# Antibody Fv design against an SCP2 sterol-binding domain

The starting design is an antibody Fv set against an SCP2 sterol-binding domain-containing protein from Diaphorobacter. All structures and binding effects here are computed, not measured.

Target sequence: MEQDSLLRIFESIPEHVNRNAHLVHRGRYMNARLKISLADVPYLMEIRDGKIAQLTRTFPLFQTTDLVISAGSDAWAALWEKFPKAGWHDIFALHKRGAMQIEGESQVLFSNLQYLKDVLNTPRLRHGA

Starting design: VH: EVKLVESGGGLVKPGGSLKLSCAASGFTIDYYYMSWIRQTPEKRLEWVATITTDGSDAYYPDSVKGRFTISKDNARNTLYLQMSSLRSGDTALYYCTRISARYLALKVWGQGTTVTVSS VL: DVLMTQTPLSLPVSLGDQASISCRSSQSLLSKHGVNVLEWYLQKPGQSPKLLIYKASNRESGVPDRFSGSGSGTDFTLKISRVEAEDLGVYYCFQMLQAPLTFGSGTKLEIK

The two are predicted to dock like this:
């Protein structure tokens, strides 16, 4: 998958999440900043009350965040396939196999595990589901 | 196929100015943090400047702050370093680098361009 | 500023020897998320520096497993288990945790 296509797919997440009232409600107690890297490309995602309040590539290089999620292009592309392979099907499966790093505040991560999986899986909706 | 090529180095007198260029190919520079690193004749590596992805902010060490300006030209896919008030201590091989946000590292390097500041 | 002190400055070896290079920082390089933001670079003669190790202990793609990084906080070590001719050059540690970004002075790995 081309880099530009991968980035455009990722940038669709705020629209997919914010129009999904059930997903927003499930994440309603999450208020966090996440640094998310698609290969070497950085993003700052701000979640407020379960909505994606901001997704930007411009932020201070040394800004600390609550969570850091990073992987190579192949891992993100595999995650967003229409029918992902077993072991490539969510961020924690990717983390377990060493294809994705998830770092940060343990309480933020564990209190919101399923919400985060669902948020980062929303690009699959482009397949017409 | 990711490649960085620096140019614009040369001989300049103290107090002079010089603008370095770094042409990028195989990627679009506006997605990446990029830096200039220099290597002195004594082989020490020194950080010179870092610019944000969209070019809106830049960071410098005190040794060059106010004298050097890092910038981007997205249309030309090129990074620049404008140097002014040059001193003999600025003599170095200047490298253009691309930062990996994933690794927090200088992952892609050019071959460098030499700046010599001499009377 | 974070000072990065490398020892030794010159490390003569025979091929096949183990080599060990130290980097000490004046402040902890451990991020608030428990990650050591410390890199190792090798500059071979006539080449640009190349990334070997990131986040203190992770090998970059294509780096042989005879290279290993270890340490935490302020004390870090790069080990080469069996030095080969292609390993010769100058090794630098580097921190990107905070500005100014700083390198160690370098360790030249060379033949006895």
């Amino acid at each position: 998958m081309e880099q530009d296509s991968l980035l455009r797919i990722f940038e669709s997440i705020p629209e997919h999440v914010n129009r999904n009232a059930h997903l927003v409600h499930r994440g309603r107690y999450m208020n966090a900043r996440l640094k998310i890297s698609l290969a070497d490309v950085p993003y700052l995602m701000e979640i407020r009350d379960g909505k994606i309040a901001q997704l930007t590539r411009t932020f201070p290089l040394f800004q600390t965040t609550d969570l850091v999620i990073s992987a190579g292009s192949d891992a993100w592309a595999a995650l967003w396939e229409k029918f992902p392979k077993a072991g490539w099907h969510d961020i924690f499966a990717l983390h377990k196999r060493g294809a994705m790093q998830i770092e940060g505040e343990s309480q933020v991560l564990f209190s919101n595990l399923q919400y985060l999986k669902d948020v980062l899986n929303t690009p699959r909706l482009r397949h017409g589901a | 196929e990711v490649k960085l090529v620096e140019s614009g180095g040369g001989l300049v007198k103290p107090g002079g100015s010089l603008k370095l260029s770094c042409a990028a190919s195989g990627f679009t520079i506006d997605y990446y943090y990029m830096s200039w690193i220099r290597q002195t004749p004594e082989k020490r590596l020194e950080w010179v400047a870092t610019i944000t992805t969209d070019g809106s902010d830049a960071y410098y060490p005190d040794s060059v702050k106010g004298r050097f300006t890092i910038s981007k030209d997205n249309a030309r896919n090129t990074l620049y370093l404008q140097m002014s008030s040059l001193r003999s201590g600025d003599t170095a091989l200047y490298y253009c680098t691309r930062i990996s946000a994933r690794y927090l590292a200088l992952k892609v390097w050019g071959q460098g361009t030499t700046v010599t500041v001499s009377s | 500023d974070v000072l990065m002190t490398q020892t030794p400055l010159s490390l003569p070896v025979s091929l096949g020897d183990q080599a060990s290079i130290s980097c000490r920082s004046s402040q902890s390089l451990l991020s608030k998320h428990g990650v050591n933001v410390l890199e190792w670079y090798l500059q071979k003669p006539g080449q640009s520096p190349k990334l070997l190790i990131y986040k203190a202990s992770n090998r970059e793609s294509g780096v042989p497993d005879r290279f290993s990084g270890s340490g935490s906080g302020t004390d870090f070590t790069l080990k080469i288990s069996r030095v080969e001719a292609e390993d010769l050059g100058v090794y630098y540690c580097f921190q990107m945790l905070q500005a100014p970004l700083t390198f160690g002075s370098g360790t030249k790995l060379e033949i006895k």

Binder residues are marked HC (heavy chain) or LC (light chain), and unmarked residues belong to the target. Numbering is sequential along each chain.

CDR-H3 meets D40, in a target loop, through a salt bridge from HC R98 and hydrogen bonds from HC S100 and the HC A101 backbone. CDR-H1 tyrosines cover the neighbouring V41 and P42, while CDR-H2 follows the loop from R57 to L61. CDR-L3 rests on F62, and CDR-L1 and CDR-L2 reach an acidic patch around D66, E103 and E105.

## Step 1: HC Y32L

If Y to L at HC position 32 is applied, binding is predicted to go down. Leucine lies against D40 and V41 in place of this CDR-H1 tyrosine. With the partners unchanged, the loss may reflect the missing flat ring or its hydroxyl.

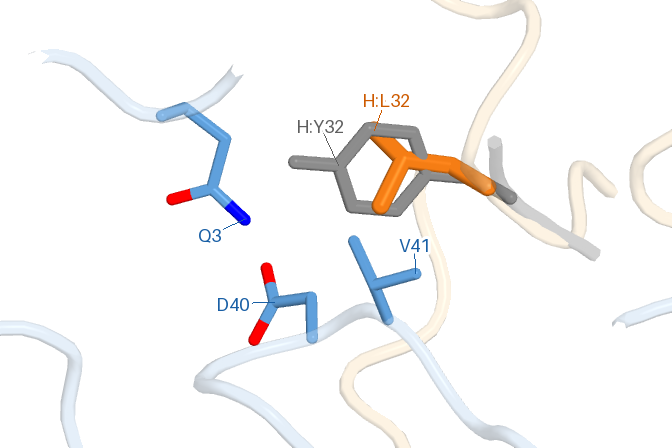
HC Y32L near target Q3, D40 and V41, with the old side chain gray, the new one orange and target residues blue. These views use one predicted model apiece and draw its polar contacts as dashes; a bond that most other predictions lack is treated as absent in the text.

## Step 2: LC A99V

The thing to know about A to V at LC position 99 is that it weakens the modelled interaction. Both side chains touch F62 from CDR-L3. With valine, HC I99 gains contact with L61 and LC M96 with F62, but HC Y59 loses its packing and backbone hydrogen bond at L61. The extra bulk probably shifts how this loop is held.

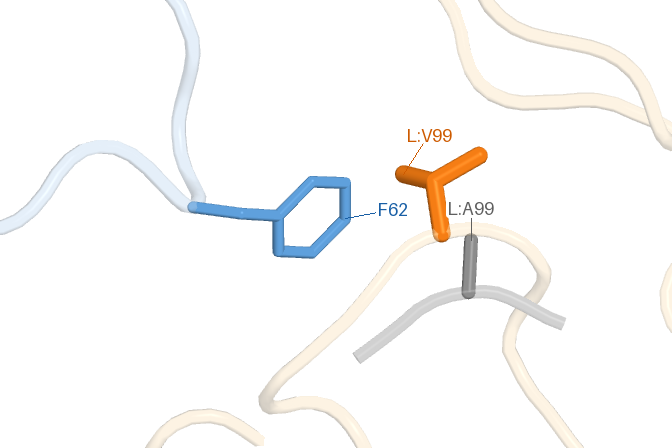
LC A99V beside target F62.

## Step 3: HC Y32N and HC A101W

With Y to N at HC position 32 and A to W at HC position 101, the binder is expected to bind less readily. HC N32 trades packing on D40 and V41 for a hydrogen bond to the D40 backbone. HC W101 keeps P42 and reaches L61, but lacks alanine's backbone hydrogen bond to D40.

HC S100 also stops packing on D40, and new contacts with D4 and T58 do not make up the difference. A disturbed fit around D40 is plausible, though neither mutation can be blamed alone.

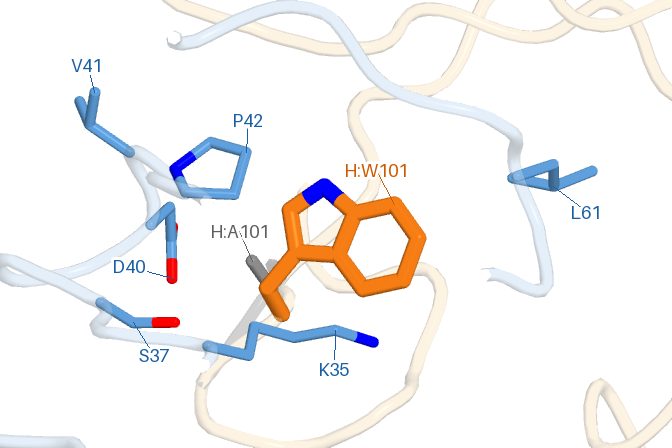
HC A101W among target K35, S37, D40, V41, P42 and L61.

## Step 4: HC T28N

If the binder undergoes T to N at HC position 28, its complex is predicted to form more readily. Neither residue makes lasting contact with the target. Nearby HC Y31 gains a hydrogen bond to D4, so the benefit may come indirectly, through the shape of CDR-H1. The mutation is carried forward.

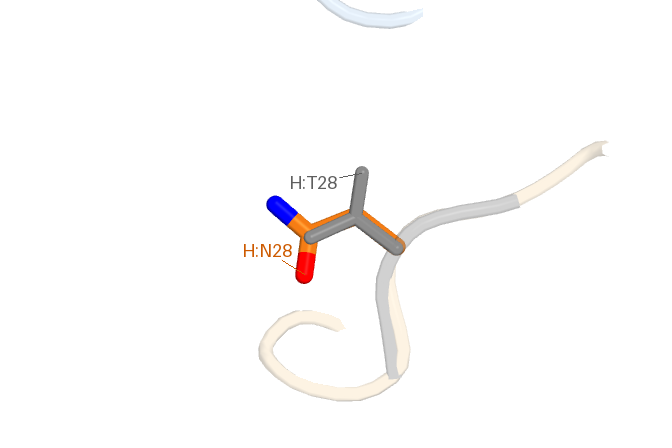
HC T28N, with no target residue close enough to draw.

## Step 5: HC Y31N

If Y to N at HC position 31 is applied, predicted binding stays about level with the best design so far. Tyrosine touches Q3, D4 and L7 on a target helix, plus V41 and R57, and hydrogen bonds to D4. Asparagine keeps V41 and hydrogen bonds to R57 instead, while LC K32 gains a bond to the T65 backbone. These polar contacts may offset the lost packing. Tyrosine stays.

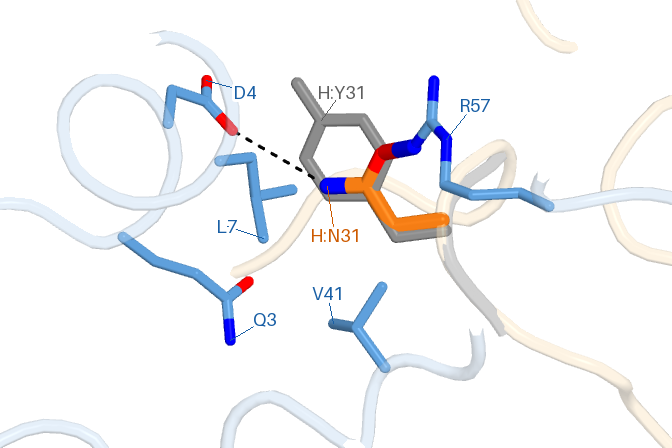
HC Y31N with target Q3, D4, L7, V41 and R57.

## Step 6: LC H33N

H to N at LC position 33 weakens the computed interaction. This CDR-L1 residue keeps its hydrogen bond to the T65 backbone and its contact with G104, but exchanges D66 for V68 and E103. Elsewhere, HC Y59 lets go of L61 and the salt bridge from HC K107 to D40 disappears. A small amide may support this edge of the interface less well than a ring.

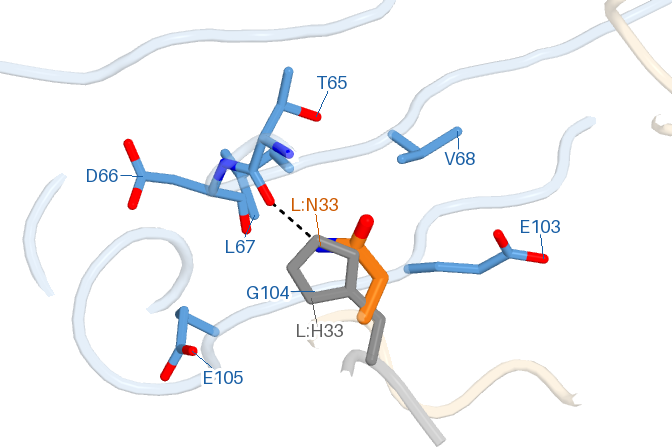
LC H33N near target T65, D66, V68, E103 and G104.

## Step 7: HC Y32H

Given Y to H at HC position 32, the binder is predicted to engage the target less readily. In the best design so far, tyrosine hydrogen bonds to Q3 and lies against D40 and V41. Histidine retains only D40, which itself loses its bonds to HC A101 and HC K107. Taken with leucine, this suggests the site needs both tyrosine's reach and its ring.

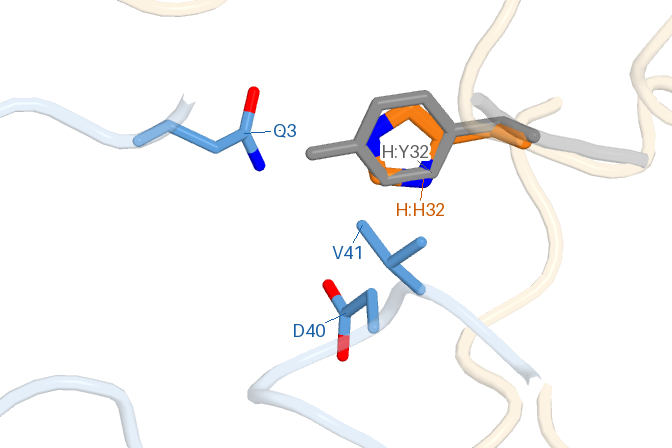
HC Y32H beside target Q3, D40 and V41.

## Step 8: HC R102L

If the binder undergoes R to L at HC position 102, the modelled complex forms less readily. The CDR-H3 arginine lies along S70 and A71 and hydrogen bonds to Q101, whereas leucine reaches only S70. LC K55 picks up Q101, but HC A101 loses its backbone bond to D40 and HC T53 leaves P42. A long, polar-tipped side chain seems better suited to these strands.

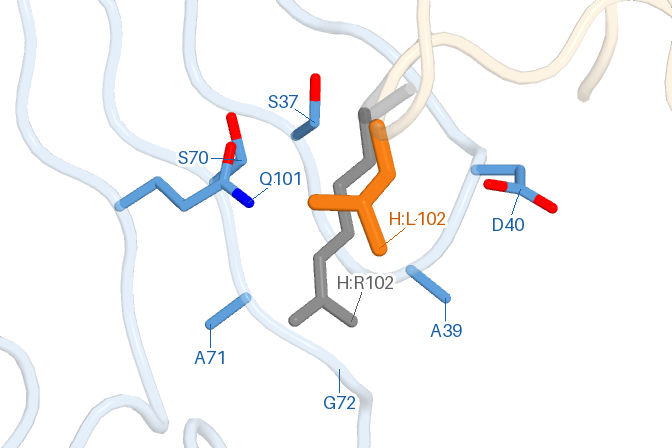
HC R102L near target D40, S70, A71 and Q101.

## Step 9: HC D30L and LC H33F

If D to L at HC position 30 and H to F at LC position 33 are applied together, binding is expected to go up. Aspartate and leucine both merely graze R57. Phenylalanine gives up histidine's hydrogen bond to the T65 backbone but spreads across D66, V68, E103, G104 and E105, and LC K32 takes over that bond.

The broader packing makes phenylalanine the likelier cause, although the mutations are not tested separately. Both are carried forward.

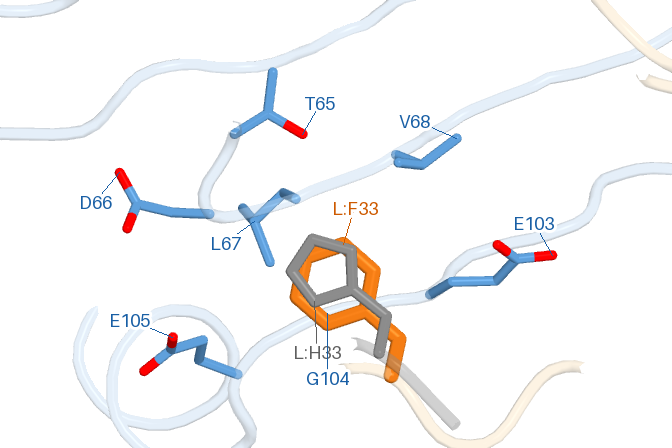
LC H33F against target D66, V68, E103, G104 and E105.

## Step 10: HC T53S and LC V35R

The thing to know about T to S at HC position 53, paired with V to R at LC position 35, is that it greatly weakens the predicted interaction. The CDR-H2 threonine packs against P42 and R57 and hydrogen bonds to T58 and the R57 backbone. Serine keeps only faint contact, and HC T50 comes away from L61.

LC R35 adds a salt bridge to E103, which valine only touches. Threonine's methyl group may position its hydroxyl, but the bulky arginine could also contribute to the loss.

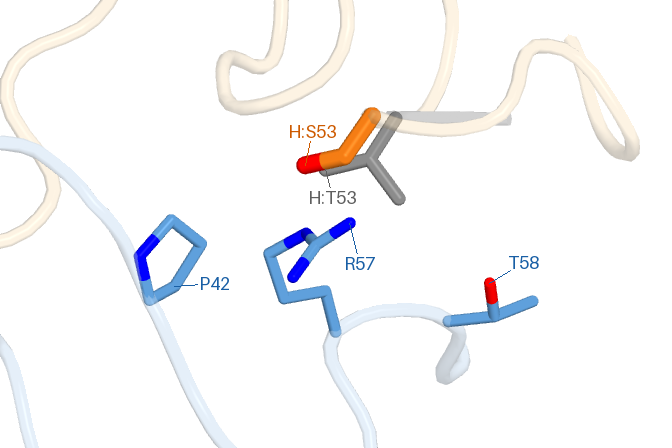
HC T53S with target P42, R57 and T58.

## Step 11: HC L30E

With L to E at HC position 30, the binder is predicted to bind more readily. Where leucine hardly meets R57, glutamate forms a salt bridge. The earlier aspartate has the same charge but makes no such bridge, so the extra length probably matters. Glutamate is carried forward.

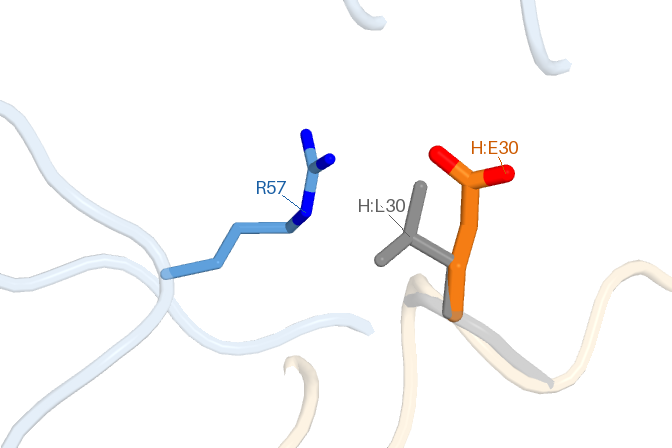
HC L30E beside target R57.

## Step 12: HC Y31F

If the binder undergoes Y to F at HC position 31, its complex is expected to form less readily. The ring still covers L7, V41 and R57, but removing the hydroxyl costs the hydrogen bond to D4 and the contact with Q3. Since asparagine is tolerated earlier, a hydrogen-bonding group may matter more here than the ring.

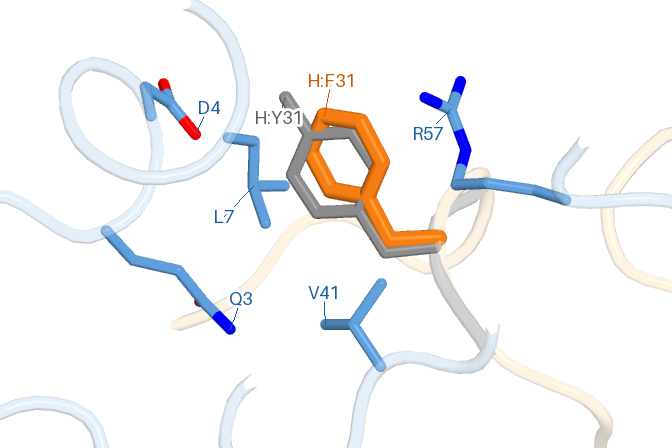
HC Y31F among target Q3, D4, L7, V41 and R57.

## Step 13: LC M96Q

If M to Q at LC position 96 is applied, predicted binding drops sharply. Both residues only brush F62, so the contacts do not explain the result. Methionine may support CDR-L3 in a way that a polar amide cannot.

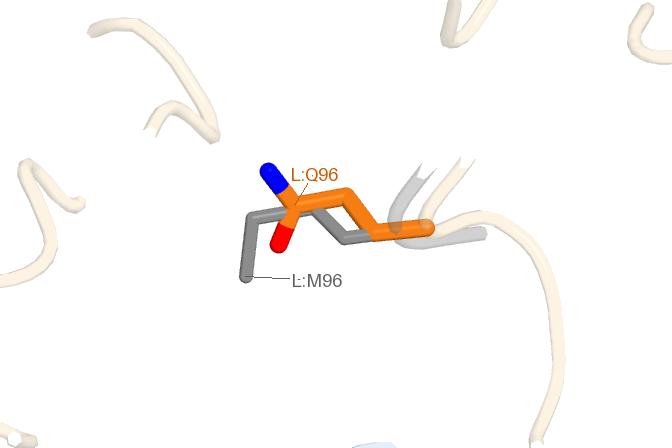
LC M96Q, with no target residue near enough to show.

## Step 14: LC S31N

S to N at LC position 31 leaves the modelled interaction essentially alone. Neither side chain touches the target consistently, which may explain the tolerance. HC R102 loses contact with A39 at no evident cost. Serine stays.

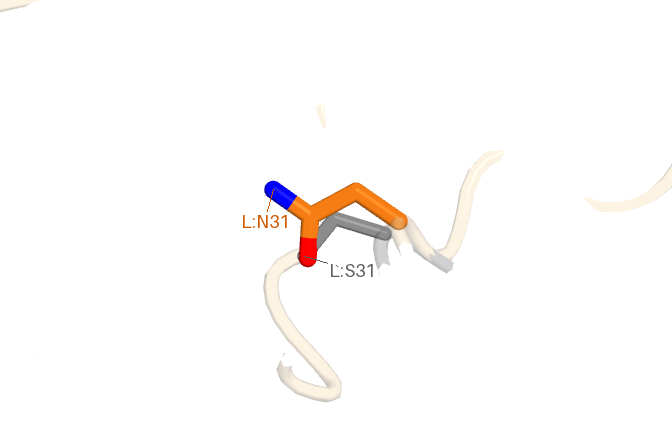
LC S31N, with no target residue within drawing range.

## Step 15: HC S100T

Given S to T at HC position 100, the binder is predicted to bind far less readily. Threonine still touches D40 but lacks serine's hydrogen bond to it. The HC A101 backbone bond to D40 also goes, as do HC T53's packing on R57 and bond to T58. The added methyl group probably crowds a tight site and displaces neighbouring contacts.

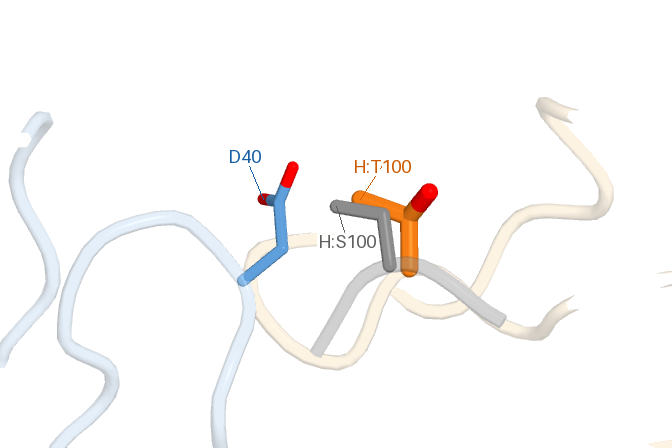
HC S100T beside target D40.

## The final design

The best design overall comes from step 11. Relative to the start, it carries T to N at HC position 28, D to E at HC position 30 and H to F at LC position 33. It is predicted to bind far better, with a confidently modelled interface.

Final design: VH: EVKLVESGGGLVKPGGSLKLSCAASGFNIEYYYMSWIRQTPEKRLEWVATITTDGSDAYYPDSVKGRFTISKDNARNTLYLQMSSLRSGDTALYYCTRISARYLALKVWGQGTTVTVSS VL: DVLMTQTPLSLPVSLGDQASISCRSSQSLLSKFGVNVLEWYLQKPGQSPKLLIYKASNRESGVPDRFSGSGSGTDFTLKISRVEAEDLGVYYCFQMLQAPLTFGSGTKLEIK

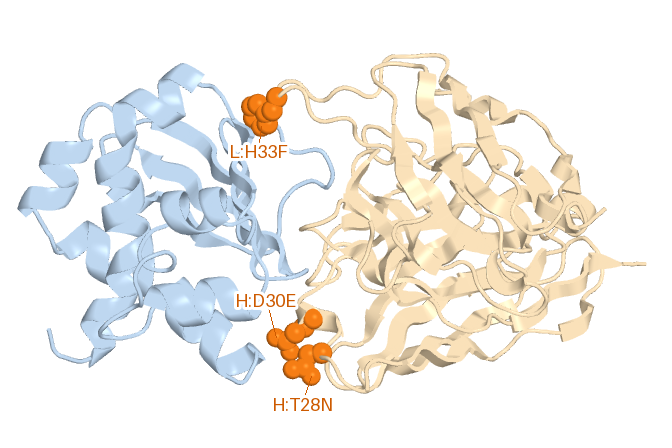
The whole final complex, with the target pale blue, the binder pale orange and the side chains that differ from the start as orange spheres.

## What this target wants from a binder

The predictions favor an intact network around D40: positive charges at HC positions 98 and 107, a small serine at HC position 100, the backbone bond from HC A101, and tyrosine at HC position 32. Beside it, they favor a hydrogen-bonding residue at HC position 31 and a long, polar arginine at HC position 102.

Along the R57 to F62 loop, they favor glutamate at HC position 30, a small residue at LC position 99 and preserved contacts from HC T53 and HC Y59. Phenylalanine at LC position 33 appears to suit the surface around V68 and G104, though the evidence for it and for HC T53 comes from paired mutations. HC N28 and LC M96 are preferred despite little or no direct contact.

The changes to avoid are added bulk near D40 or F62, loss of the hydroxyl in HC Y31 without a polar replacement, and new contacts gained at the expense of existing hydrogen bonds to D40 or the R57 to F62 loop.